How does a small helical protein grip a surface that is both greasy and positively charged? This site on a Sel1 repeat-containing protein sets methionine, leucine and alanine beside arginines and lysines, so a binder must cover nonpolar groups without stranding charged ones away from water.

Target: MIAQETAPTTSEEQGLPLPTPGMSGDDLFRLGMMYSTGQGGCPMDRVSAHMIFNLAAMKGSIEARVYRREMSQEMDREEISEAQKAARRWIDAGVVTLAA

Starting minibinder, 87 residues: MNQEEILEKLRRFLREFAPIARRGGPELKEAYFNLSQLLFLVETEFEQLEAEESEEEREEARARIREIVRRFEALKERALEEAEREA

The binder meets the site mainly through its second helix. All structures and binding effects here are computed, not measured. Each candidate modifies the incumbent, the best design so far, and substitutions always refer to the binder.

## Candidate 1

Problem: In helix 2, E47 forms a salt bridge with target R68, while Q48 grazes target S81, Q84 and K85. What does E47T/Q48S do?

Solution: Predicted affinity decreases sharply, and no reliable bound arrangement emerges. Losing the charge pair may matter, but the two substitutions are not tested separately.

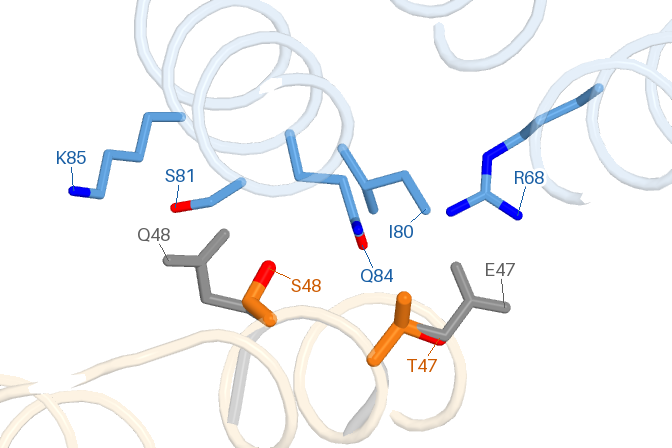
E47T/Q48S is overlaid on the incumbent's pose, with old side chains gray, new ones orange, and target R68, I80, S81, Q84 and K85 blue. These views use one predicted model apiece and draw its polar contacts as dashes; the description keeps to bonds found in a majority of the models.

## Candidate 2

Problem: N34, in helix 2, only brushes target A99. How does N34A fare?

Solution: Predicted binding is improved, and N34A is carried forward. A34 rests against target A99 and A100, and binder Q37 gains a hydrogen bond to the A99 backbone. A methyl group probably suits this nonpolar tail better than an amide.

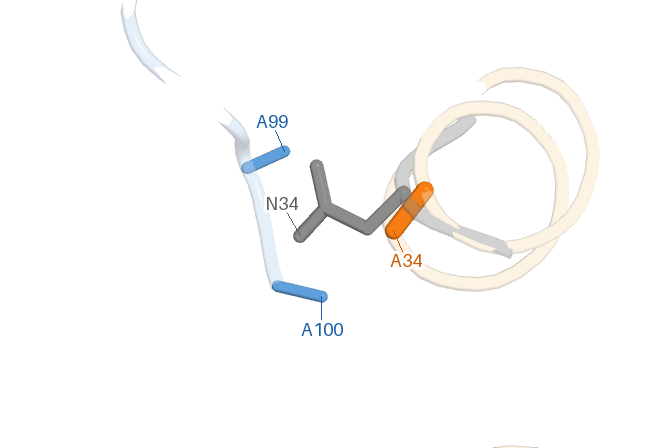
N34A is shown with target A99 and A100.

## Candidate 3

Problem: R11, in helix 1, has no lasting target contact. T44, in helix 2, lies against target R68 and makes a backbone hydrogen bond to target Q84. What follows from R11E/T44G?

Solution: The predicted loss is large. E11 finds no partner, and G44 scarcely reaches R68 or Q84. Binder E47 trades its R68 salt bridge for contacts with target H50, S72 and I80, so a weaker hold on R68 may be responsible.

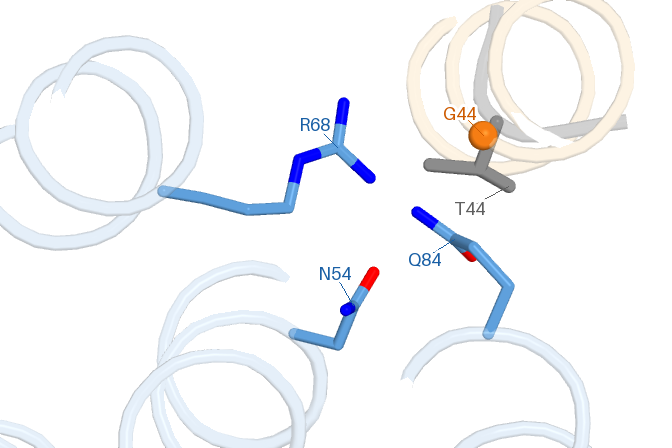
T44G is shown with target N54, R68 and Q84.

## Candidate 4

Problem: F40, in helix 2, lies across target N54, A57, M58, R65 and R68. What is the effect of F40I?

Solution: Predicted affinity is much lower. I40 keeps only A57, M58 and R65, and binder T44 loses its contacts with target R68 and Q84. New hydrogen bonds elsewhere apparently cannot compensate for the lost packing.

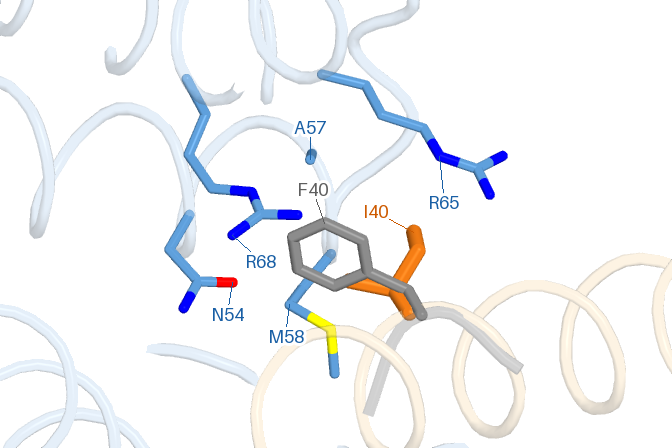
F40I is shown with target N54, A57, M58, R65 and R68.

## Candidate 5

Problem: T44 touches target R68 and Q84. What does T44G do alone?

Solution: Predicted binding is greatly reduced. The contacts shift as in candidate 3, including the broken bridge from binder E47 to R68. T44G thus suffices for a large loss, plausibly by leaving R68 poorly supported.

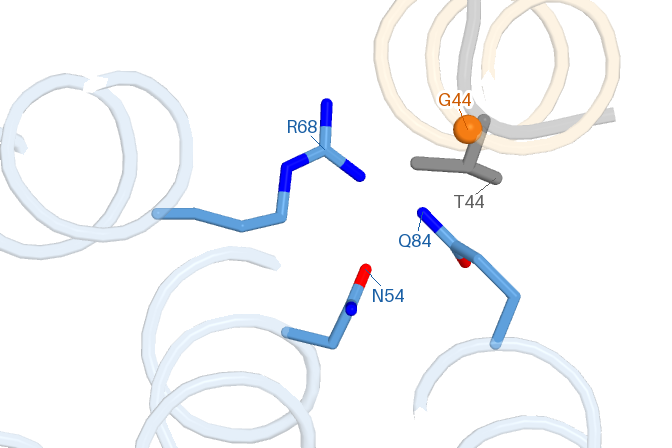
T44G appears beside target N54, R68 and Q84.

## Candidate 6

Problem: F40 and T44 sit a helical turn apart, and both touch target R68. What happens with F40I/T44G?

Solution: Predicted affinity increases, and both substitutions join N34A in the incumbent. I40 contacts target A57, M58 and R65, while the backbones of I40 and G44 hydrogen-bond to target R68 and Q84, respectively. Binder E43 takes over the R68 salt bridge from E47, and binder Q37 gains a bond to the backbone of target T97.

Each substitution alone brings a large predicted loss, so the gain belongs to the pair. Shrinking both side chains may let the helix and R68 settle together in a way that neither change permits singly.

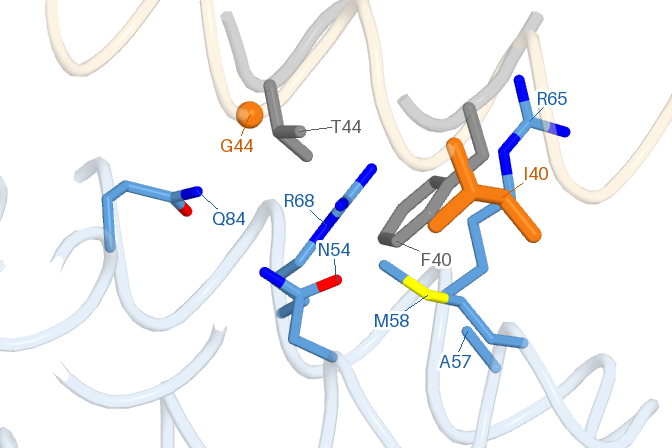
F40I/T44G is shown with target N54, A57, M58, R65, R68 and Q84.

## Candidate 7

Problem: F33, in helix 2, leans on target K59, and I40 on target A57, M58 and R65. How does F33W/I40E compare?

Solution: There is a large predicted loss, and the binder's placement becomes uncertain. Burying a carboxylate against alanine and methionine is probably costly, though the bulkier tryptophan could contribute.

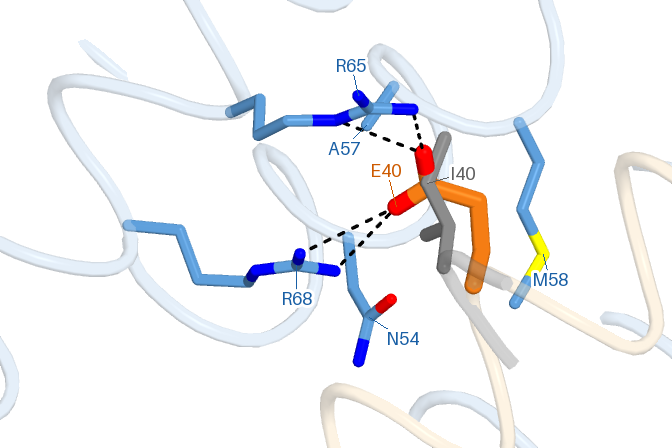
I40E is shown with target N54, A57, M58, R65 and R68.

## Candidate 8

Problem: Neither Q3 nor K9, in helix 1, consistently touches the target. What does Q3R/K9E do?

Solution: Predicted binding is essentially unchanged, and the incumbent stays. Both new side chains remain outside the interface, presumably facing water.

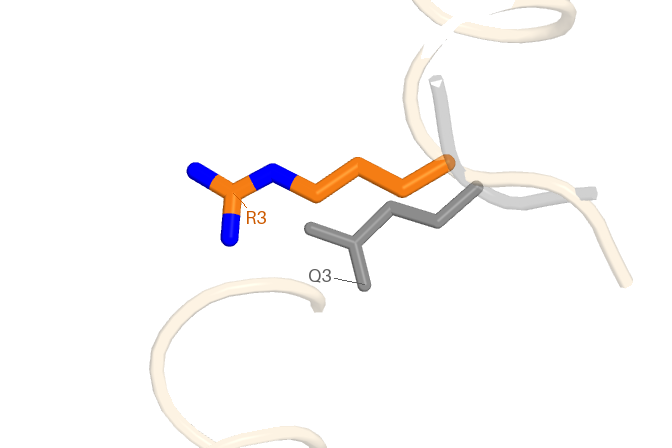
Q3R is shown with no target residue nearby.

## Candidate 9

Problem: F33 contacts target K59, and the G44 backbone bonds to target Q84. What comes of F33E/G44S?

Solution: Predicted affinity decreases greatly. E33 loses K59 despite their opposite charges, while S44 hydrogen-bonds to target N54 and R68 in place of Q84. Lost aromatic packing or crowding at position 44 could outweigh those new bonds.

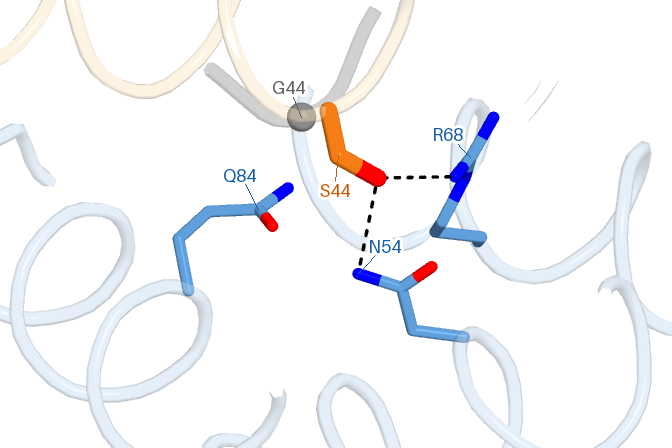
G44S is shown with target N54, R68 and Q84.

## Candidate 10

Problem: E50, late in helix 2, skims target R77. R64, in helix 3, rests against target R88 despite their like charges. How does E50F/R64K fare?

Solution: Predicted affinity is far lower, with no dependable model of the complex. The contacts do not reveal which substitution is responsible.

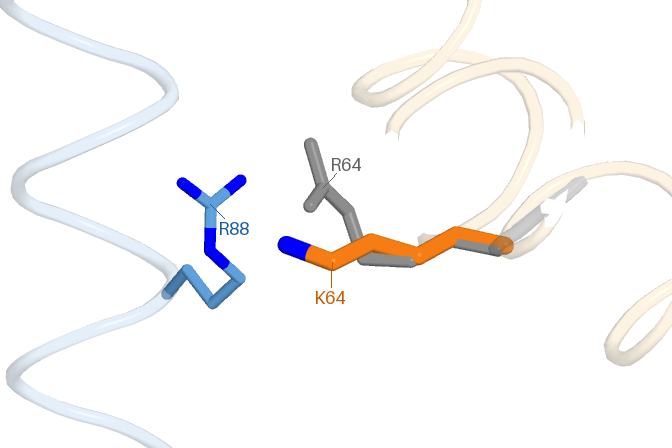
R64K is overlaid on the incumbent's pose beside target R88.

## Candidate 11

Problem: A61, in helix 3, has no regular target partner. What does A61V change?

Solution: Predicted affinity stays about level, so the incumbent remains. V61 also misses the target, and its extra bulk seems tolerated.

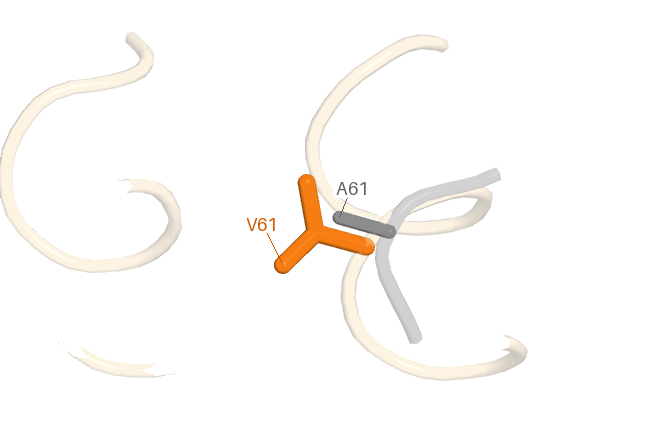
A61V is shown with no target residue in range.

## Candidate 12

Problem: E43, in helix 2, pairs with target R65 and R68. E52, in the following loop, hydrogen-bonds to target S81 and pairs with target K85. What does E43I/E52H do?

Solution: Predicted binding is sharply reduced, and the binder cannot be placed reliably. Removing both acids likely deprives these basic residues of partners, though each substitution's share is unknown.

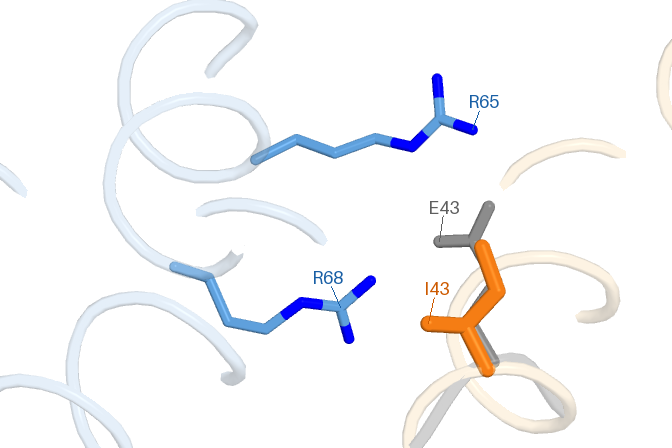
I43 from E43I is overlaid on the incumbent's pose beside target R65 and R68.

## Candidate 13

Problem: E43 bridges target R65 and R68, whereas E50 hardly meets target R77. What about E43Y/E50D?

Solution: A large predicted loss follows, leaving the bound geometry unresolved. D50 keeps its charge, so the neutral tyrosine is the likelier cause, although it is not tested alone.

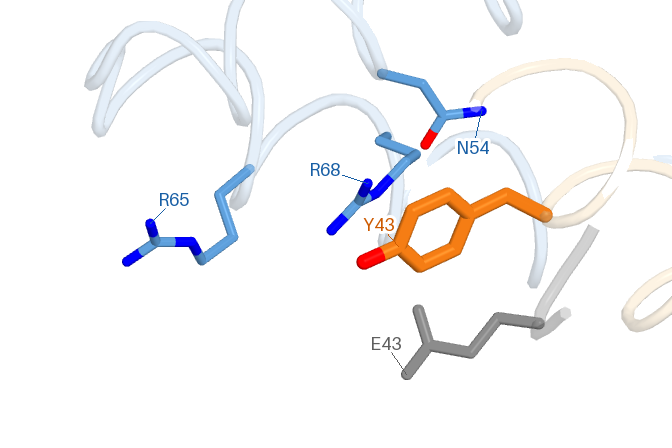
E43Y is shown with target N54, R65 and R68.

## Candidate 14

Problem: In this incumbent, R11 lies near target R65, another positive charge. What is the effect of R11E?

Solution: Predicted affinity is about the same, and the substitution is not kept. E11 does form a salt bridge with R65. Perhaps this adds little because binder E43 already pairs with that arginine.

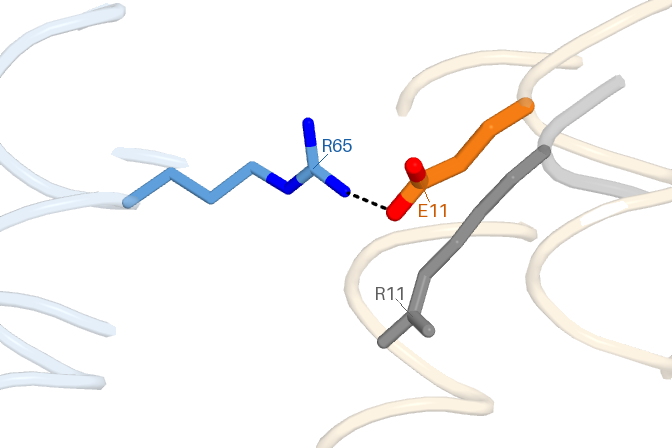
R11E is shown with target R65.

## Candidate 15

Problem: R11 neighbours target R65, and E52 engages target S81 and K85. How does R11Y/E52M compare?

Solution: Predicted affinity decreases steeply, without a trustworthy bound structure. Methionine cannot replace the salt bridge of E52, and position 11 has tolerated another change, so E52M is the stronger suspect.

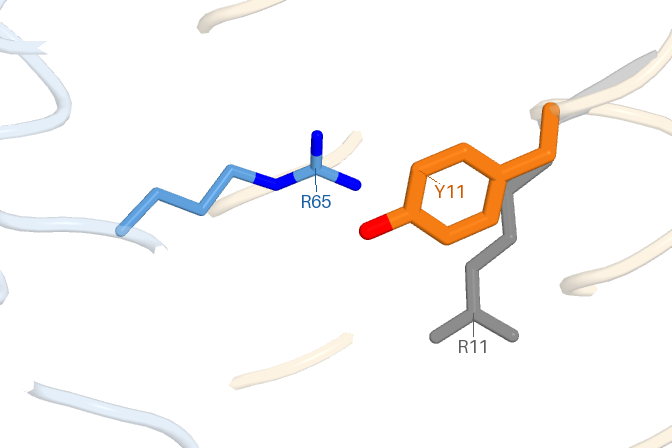
R11Y is overlaid on the incumbent's pose beside target R65.

## Candidate 16

Problem: E45, in helix 2, forms a salt bridge with target R88, while E52 holds target S81 and K85. What follows from E45D/E52L?

Solution: Predicted binding is much reduced, and how the chains meet is unclear. Aspartate may fall short of R88, and leucine offers no polar side-chain contacts. Either could explain the result.

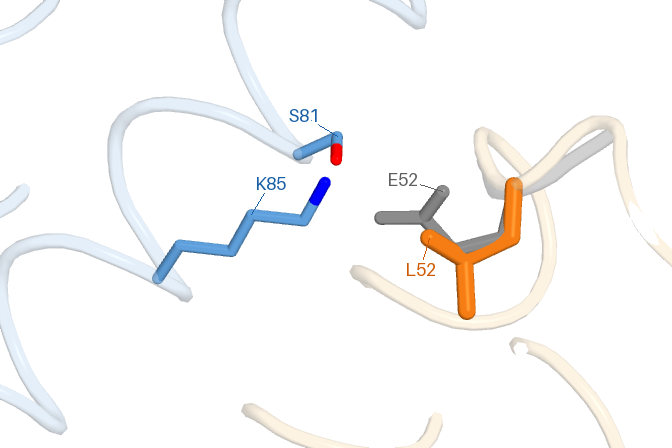
E52L is overlaid on the incumbent's pose beside target S81 and K85.

## Candidate 17

Problem: E27, early in helix 2, makes no persistent target contact. What does E27K do?

Solution: There is no clear predicted gain or loss, and the incumbent stands. K27 also stays off the target, which probably explains why the charge reversal is tolerated.

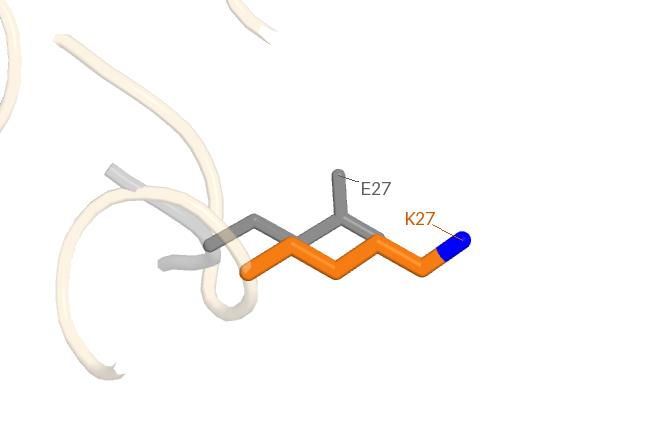
E27K is shown with no target residue close by.

## What the predictions favor

The best design is candidate 6, carrying N34A/F40I/T44G. Its predicted affinity is far higher than that of the start, and its interface is modelled with confidence.

Final sequence: MNQEEILEKLRRFLREFAPIARRGGPELKEAYFALSQLLILVEGEFEQLEAEESEEEREEARARIREIVRRFEALKERALEEAEREA

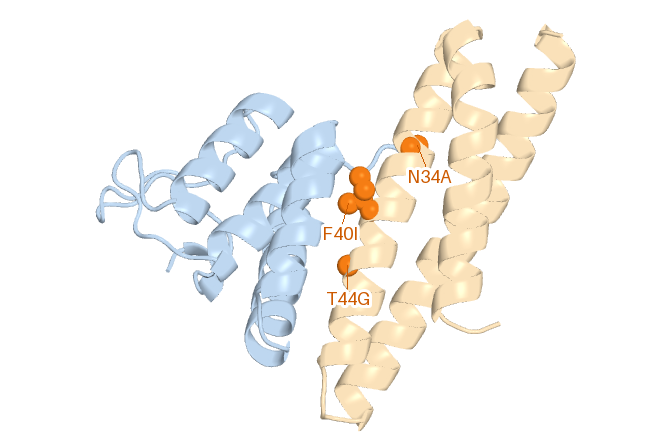
The final complex shows the target in pale blue and the binder in pale orange, with orange spheres marking N34A/F40I/T44G.

The predictions favor a second helix that presents a nonpolar patch followed by acids. Binder F33 covers target K59, a small A34 fits against target A99 and A100, and binder L38, I40 and L41 extend the patch over target A57, M58, L98 and A100. Among them, the amide of binder Q37 hydrogen-bonds to the target backbone. I40 and G44 are favored as a pair, and neither is favored alone.

The target's basic residues are met by glutamates: binder E43 faces R65 and R68, E45 faces R88, and E52 and E57 face K85. Every candidate that replaces E43, E45 or E52 shows a large predicted loss, though always with two substitutions at once.

The predictions argue against removing those acids and, with the same caveat, against putting acids at binder positions 33 or 40. The changes tried away from the interface, at positions 3, 9, 27 and 61, offer no predicted gain, and neither does an extra salt bridge from position 11.